The binder covers a patch of bacterial GDP-mannose pyrophosphatase made of strands and their neighbouring loops, where exposed backbone and a few hydrophobic side chains lie among acidic and basic ones. The binder is a helical miniprotein of 63 residues.

Target sequence: MSRPEDDSLIPWTLQKRRVVAQTRIFALEEQQWTCPTDGARSGTFAVIDSPDWVNVFAITPDDELVLIEQFRFGIGAMSIEIPGGIVDDGEDPATTAARELLEETGFAGSEPISLGSISANAAILNNRVHTYVITDAQRTSAQALDEHEQIRVMCVPLSRAREMIASGQIHHSIVVAAFTLLDQWRAGIK

Starting binder sequence: RRRMSKRWRDKAMDIAENGYDGDYSPENKADVRDYIQQLADLWGDDPEDREYIAELEEALAAR

Computed backbone of the complex, before any changes:
């Protein structure tokens, strides 16, 4: 049997970019890319330049999951999520996870255990989402929200959280995807 | 009020010094100037950010 032909894709090469719109938390860019195997082909693509994000599964000694609810301007509606936020420059994502948990919910627990990372949206965003688990989570303080944050905290059994995903009550895609990482960790696969 | 992060400051200085394509065509220089104005609109109220934005404008003007 002859060797199969190598039909591996070759990555395109970034040639130029410019900022179309800057916001406080991301920049929208137009980027020009060329295909190395067809140098006549080029294209312009919208890319959102964003810092990395974290989210965190905080699990209480009673095996309950700490959830938050807040208004999300992107969908114009309330969203039930796990705690999280933007990784500040120079901050290790594990530190960010513990800090965001404490600030948003008043909960603290074990050292964060990494569950890995995922692309936020590979089609248009250049960032990663780092997911952590913190066990033995207990409320140790009041919430420390910034001036325009309103966040409701709730603890639910993990089985209840899965029902909320199944019914669509939890619908933030990154939160739903993060549950696969939690499941792998609890099953001993990762 | 959040100050301009190191991520945005470092990106902005690289753009102000090197342009978008490493060459300061009249169009690219105008695009860089517009970008710096957007930063000023967002962060120009903070004295330290305003000072940094002035550094960006000086870097652009040196080209």
């Amino acid at each position: 049997m002859s060797r199969p032909e190598d039909d591996s894709l070759i990555p395109w090469t970034l040639q130029k970019r410019r900022v179309v719109a800057q916001t406080r938390i991301f920049a929208l860019e137009e980027q020009q890319w060329t295909c190395p195997t067809d140098g006549a082909r080029s294209g312009t693509f919208a890319v959102i330049d964003s810092p990395d994000w974290v989210n965190v599964f905080a699990i209480t000694p009673d095996d309950e999951l700490v959830l938050i609810e807040q208004f999300r301007f992107g969908i114009g509606a309330m969203s039930i999520e796990i705690p999280g936020g933007i990784v500040d420059d120079g901050e290790d994502p594990a530190t960010t996870a513990a800090r965001e948990l404490l600030e948003e919910t008043g909960f603290a627990g074990s050292e964060p255990i990494s569950l890995g990372s995922i692309s936020a949206n590979a089609a248009i965003l250049n960032n990663r989402v780092h997911t952590y688990v913190i066990t033995d989570a207990q409320r140790t303080s009041a919430q420390a929200l910034d001036e325009h944050e309103q966040i409701r905290v709730m603890c639910v059994p993990l089985s209840r959280a899965r029902e909320m995903i199944a019914s669509g009550q939890i619908h933030h895609s990154i939160v739903v995807a993060a549950f696969t990482l939690l499941d792998q960790w609890r099953a001993g696969i990762k | 009020r959040r100050r301009m992060s190191k991520r945005w400051r470092d990106k902005a200085m690289d753009i102000a010094e090197n342009g978008y394509d490493g060459d300061y065509s009249p169009e690219n220089k105008a695009d860089v100037r517009d970008y710096i104005q957007q930063l000023a609109d967002l962060w120009g109220d903070d004295p330290e950010d305003r000072e940094y934005i002035a550094e960006l404008e000086e870097a652009l003007a040196a080209r």

Every structure and outcome here comes from computer modelling, and none from a laboratory measurement. Each candidate carries one or two substitutions and is compared with the template, the best design up to that point.

What happens when the binder's glutamine 38 goes to tyrosine and leucine 42 to glutamine? Both sit in helix 2. Gln38 hydrogen-bonds to the backbone of target Val20 and Gln22, while Leu42 rests against target Gln22 and Thr23 and makes a backbone hydrogen bond to target Arg24.

Prediction: The candidate comes out far behind, with no reliable bound arrangement. A bulky ring may disrupt the hydrogen bonds, or a polar side chain may weaken the packing, but the two effects cannot be separated.

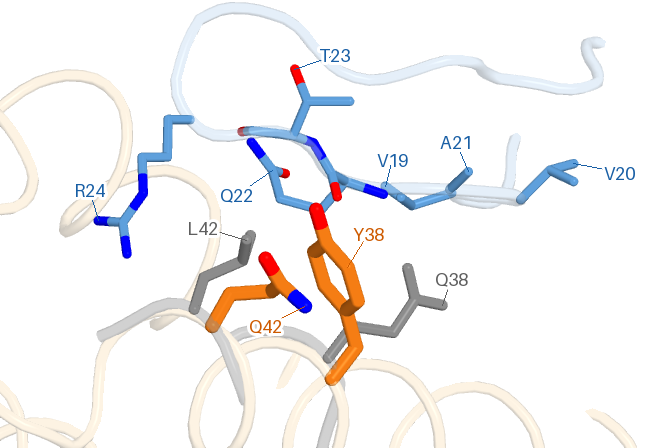
Glutamine 38 to tyrosine and leucine 42 to glutamine, overlaid on the template's pose beside target Val19 through Arg24, with old side chains gray, new ones orange and target residues blue. In every panel, a dashed line is a polar contact in that particular model; the description keeps to bonds found in a majority of the models.

How does the binder respond to changing serine 5 to threonine? This loop residue only grazes target Asp89.

Prediction: Computed binding is essentially unchanged, and the template stays. Threonine also just brushes Asp89, so its extra methyl group seems to find nothing to do.

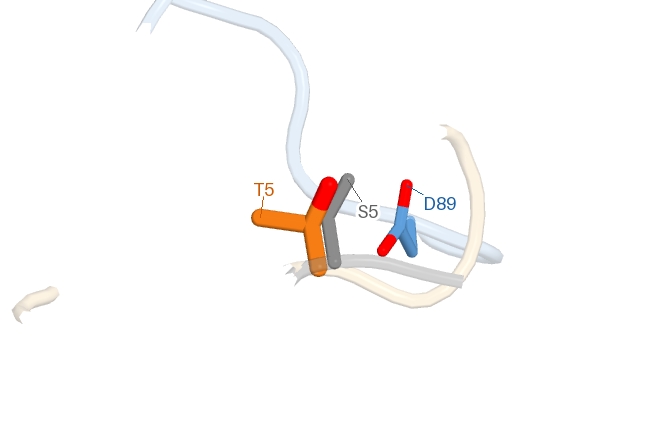
Serine 5 to threonine, with target Asp89.

What follows from changing tyrosine 35 to serine? In helix 2, Tyr35 lies against target Val19.

Prediction: The substitution is predicted to diminish binding sharply, and no dependable pose emerges. Serine keeps a hydroxyl but lacks the ring, which probably covers the hydrophobic valine and may also support the binder's own fold.

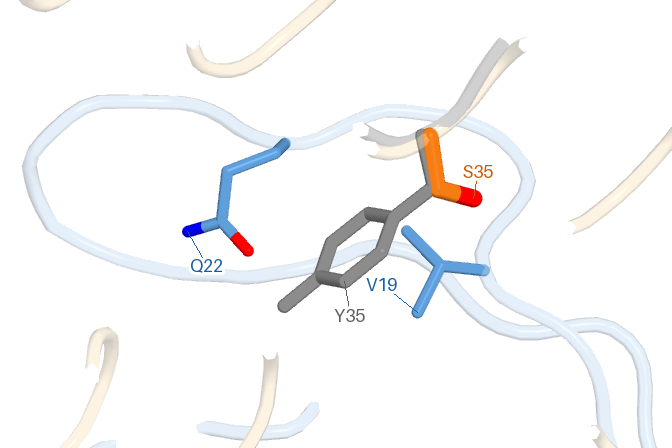
Tyrosine 35 to serine, with target Val19 and Gln22.

What is the effect of changing arginine 7 to glutamate? From helix 1, Arg7 forms a salt bridge with target Asp49, hydrogen-bonds to the Ser50 backbone, leans on Pro51 and uses its own backbone to bond with Asp89.

Prediction: This candidate comes out behind. Glu7 keeps only a glancing contact with target Asp89, and nearby binder residues shift their contacts. A negative charge is probably unwelcome among these aspartates.

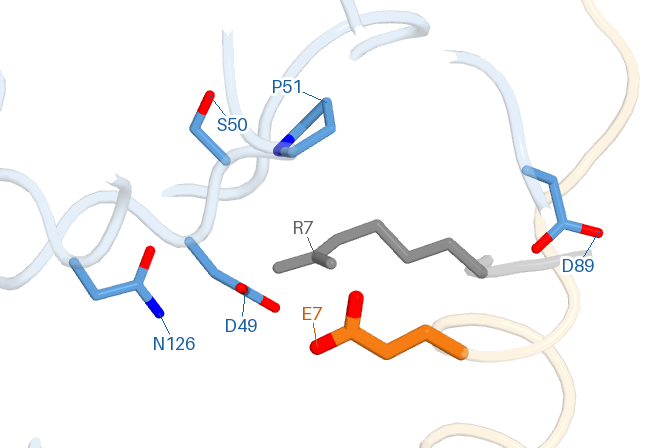
Arginine 7 to glutamate, with target Asp49, Ser50, Pro51 and Asp89.

How does a candidate fare with tryptophan 8 changed to glutamine? Trp8, in helix 1, nestles among target Gln22, Ile25, Phe26, Ala27, Asp49 and Pro51 and hydrogen-bonds to the backbone of target Arg24.

Prediction: The change is predicted to diminish binding. Gln8 makes just a hydrogen bond to target Gln22, and binder Arg2 loses its salt bridge with target Asp88. A flexible amide apparently cannot replace the broad indole surface.

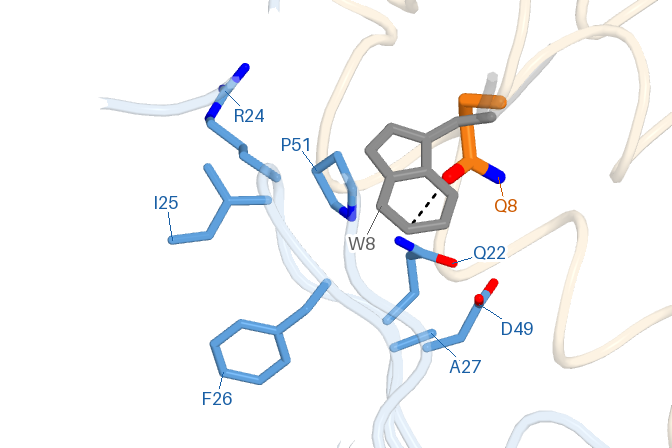
Tryptophan 8 to glutamine, with target Gln22, Arg24 through Ala27, Asp49 and Pro51.

And what about tryptophan 8 to phenylalanine, which puts a different aromatic group where the indole fills that pocket?

Prediction: The candidate falls behind the template. Phe8 contacts only target Ile25 and Phe26, and the bond to the target's Arg24 backbone disappears. The single ring seems too small, and it has no hydrogen-bond donor.

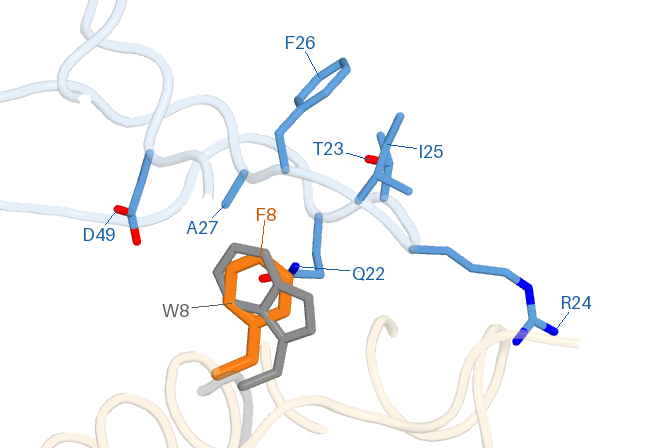
Tryptophan 8 to phenylalanine, with target Gln22 through Ala27 and Asp49.

What results from tryptophan 8 to tyrosine, which, like the indole in the pocket, offers both a ring and a donor?

Prediction: Modelled binding is diminished. Tyr8 touches target Phe26 and bonds to the backbone of Asp49 instead of Arg24. Together, these replacements suggest that the pocket favors tryptophan's particular size and donor placement, so Trp8 stays.

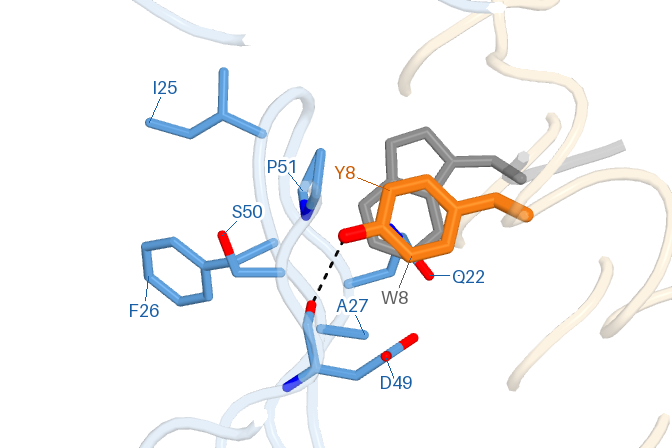
Tryptophan 8 to tyrosine, with target Gln22, Ile25, Phe26, Ala27 and Asp49 through Pro51.

What happens with tyrosine 24 to phenylalanine together with leucine 42 to valine? The binder's Tyr24 is a loop residue with no lasting target contact, while Leu42 lies along target Gln22 and Thr23 and bonds through its backbone to target Arg24.

Prediction: The pair is predicted to boost binding, and both substitutions enter the template. Val42 keeps the backbone bond and now presses against target Arg24 in place of Gln22 and Thr23, while binder Trp8 loses touch with target Ile25. Phe24 remains off the interface. The shorter valine may seat helix 2 better, but neither substitution is tested alone.

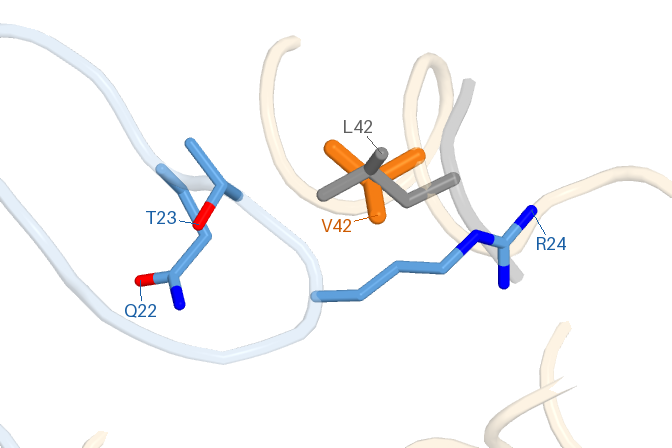
Leucine 42 to valine, with target Gln22, Thr23 and Arg24.

How does the template respond to arginine 7 to tyrosine? Arg7 pairs its charge with target Asp49 and also contacts Ser50, Pro51 and Asp89.

Prediction: The candidate comes out ahead and becomes the template. Tyr7 hydrogen-bonds to target Asp49 and the Ser50 backbone, lies across Asp49, Ser50 and Pro51, and makes a backbone bond to Asp88. Binder Trp8 regains target Ile25, and Val42 picks up target Gln22. Positive charge is evidently dispensable here. The likely need is for a long, flat side chain that donates a hydrogen bond, something glutamate cannot supply.

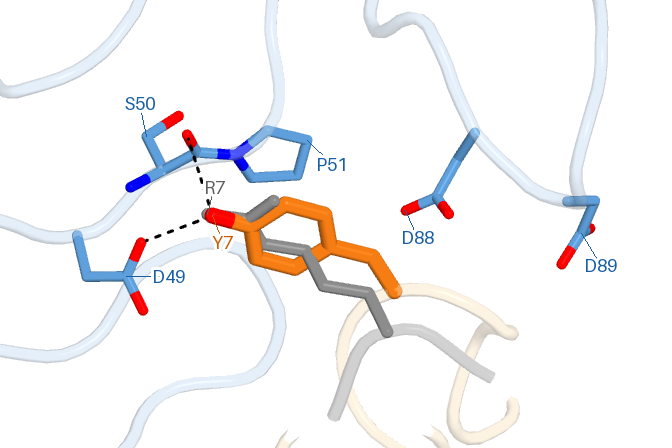
Arginine 7 to tyrosine, with target Asp49, Ser50, Pro51, Asp88 and Asp89.

What follows from lysine 11 to tryptophan combined with tryptophan 43 to threonine? Lys11, in helix 1, forms salt bridges with target Glu29 and Asp49, close to the similarly charged Arg17. Trp43, in helix 2, rests on target Gln22 and Arg24.

Prediction: Binding is predicted to diminish greatly, and the binder finds no convincing placement. The candidate gives up both a charge and a large packing surface, and either loss could be responsible.

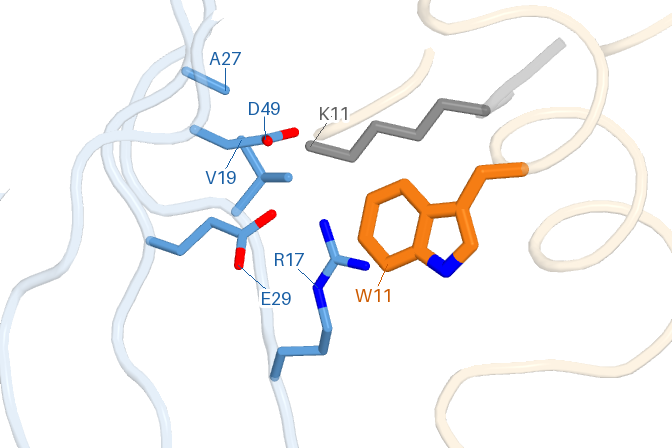
Lysine 11 to tryptophan, with target Arg17, Glu29 and Asp49.

What is the effect of alanine 59 to isoleucine? Ala59 lies in helix 3 and has no persistent contact with the target.

Prediction: This substitution is predicted to boost binding and is carried forward. Ile59 also stays clear of the target, although binder Arg1 gains a salt bridge with target Glu147. The contacts do not clearly explain the gain, and firmer packing within the binder is only a possibility.

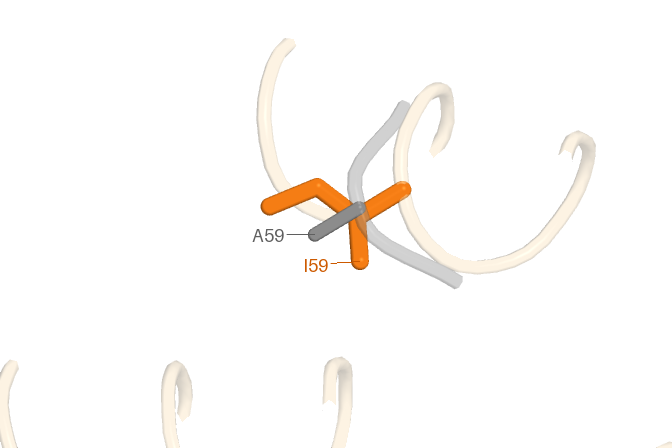
Alanine 59 to isoleucine, with no target residue near enough to draw.

How does a candidate fare with arginine 1 changed to phenylalanine? At the tip of the binder's opening loop, Arg1 pairs with target Glu147.

Prediction: It comes out level with the template, which is kept. Phe1 merely skims target Arg24, and binder Asp21 gains a bond to the target's Arg17 backbone. The lost salt bridge seems to be worth little, as is common for exposed charges at chain ends.

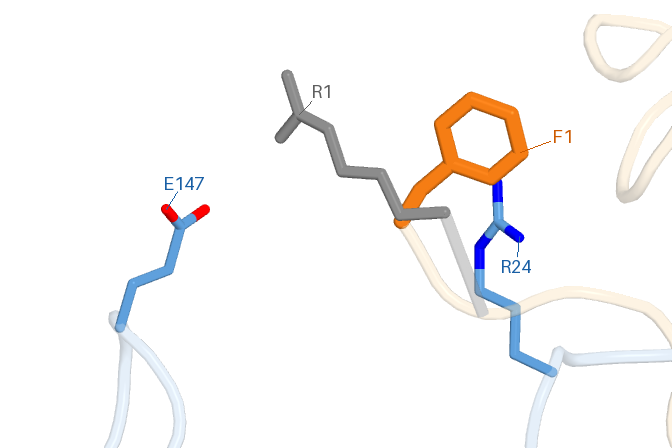
Arginine 1 to phenylalanine, with target Arg24 and Glu147.

What results from lysine 11 to arginine along with tyrosine 20 to histidine? Lys11 bridges target Glu29 and Asp49, while the binder's loop residue Tyr20 covers target Arg17 and Arg18 and hydrogen-bonds to the Val19 backbone.

Prediction: The combination comes out behind. Arg11 retains Glu29, loses Asp49 and lies against the positive Arg17. His20 bonds to the target's Arg17 backbone but gives up tyrosine's packing. Poorer charge pairing, the smaller ring or both may account for the decline.

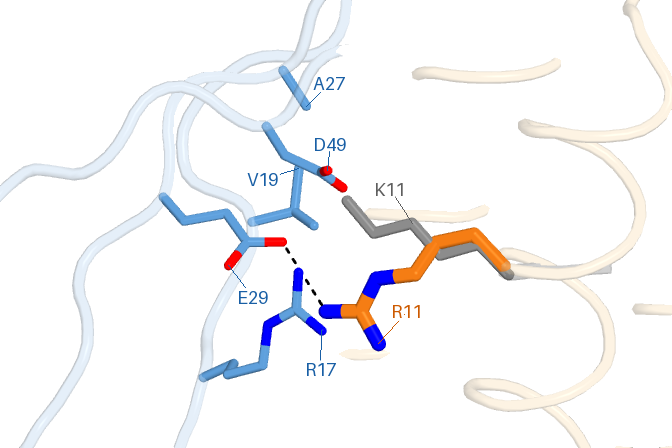
Lysine 11 to arginine, with target Arg17, Glu29 and Asp49.

What happens with lysine 11 to histidine plus tryptophan 43 to histidine? The lysine holds target Glu29 and Asp49, and the tryptophan spans target Gln22 and Arg24.

Prediction: The pair is predicted to diminish binding severely. His11 offers a hydrogen bond to Asp49 but no salt bridges, and His43 reaches only Arg24. New contacts from binder Asn28, Asp31 and Gln38 do not compensate. Mostly neutral histidine probably lacks both lysine's charge and tryptophan's breadth, though the share of each is unknown.

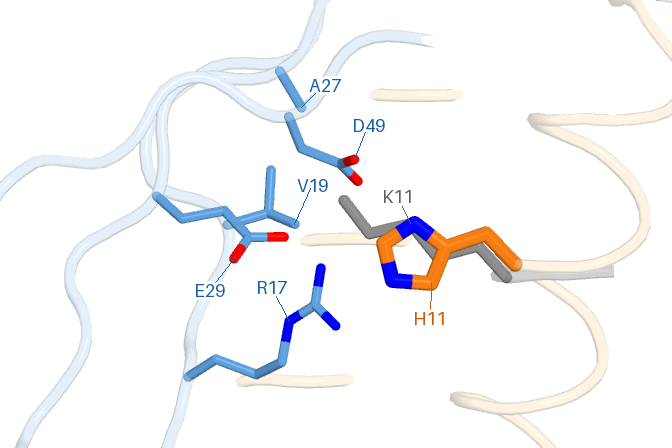
Lysine 11 to histidine, with target Arg17, Glu29 and Asp49.

How does the binder respond to arginine 1 to tyrosine with aspartate 45 to glutamate? These loop residues form salt bridges with target Glu147 and Arg24, respectively.

Prediction: Computed binding holds about steady, so the template is retained. Tyr1 only grazes target Arg24, and Glu45 keeps no regular contact. Both salt bridges vanish, suggesting that these outlying pairs contribute little.

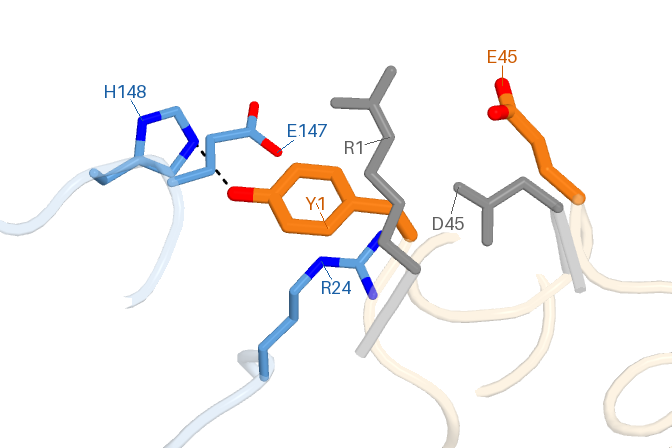
Arginine 1 to tyrosine and aspartate 45 to glutamate, with target Arg24, Glu147 and His148.

The best design overall carries arginine 7 to tyrosine, tyrosine 24 to phenylalanine, leucine 42 to valine and alanine 59 to isoleucine. It comes out far ahead of the starting binder in the prediction, with a confidently modelled interface.

Final binder sequence: RRRMSKYWRDKAMDIAENGYDGDFSPENKADVRDYIQQLADVWGDDPEDREYIAELEEILAAR

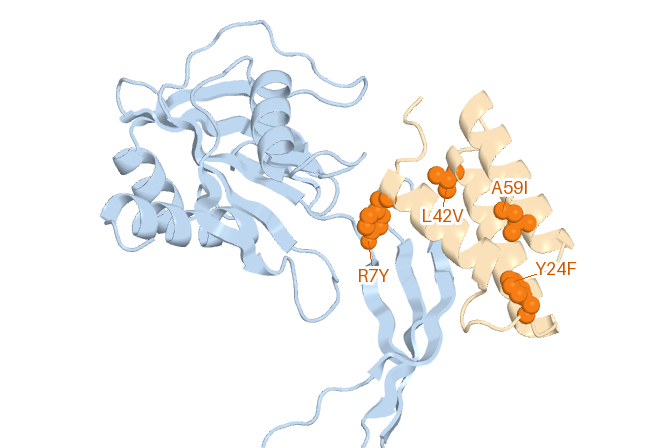
The whole final complex, with the target pale blue, the binder pale orange and side chains that differ from the start as orange spheres.

For this target, the predictions favor a binder anchored by large aromatic side chains: tryptophan at position 8 in the pocket around target Phe26, tyrosine at 7 across target Asp49 through Pro51, and tyrosine at 35 over target Val19. With less certainty, because these positions change only in pairs, they favor lysine at 11 between target Glu29 and Asp49, tyrosine at 20 on target Arg17 and Arg18, glutamine at 38 for backbone hydrogen bonding, and compact valine at 42 with broad tryptophan at 43 against target Gln22 and Arg24. Phe24 and Ile59 are worth keeping in the binder, although neither touches the target, while positions 1, 5 and 45 tolerate the changes tried. The predictions argue against negative charge at 7, smaller side chains at 8 or 35, and giving up Lys11 and Trp43 together.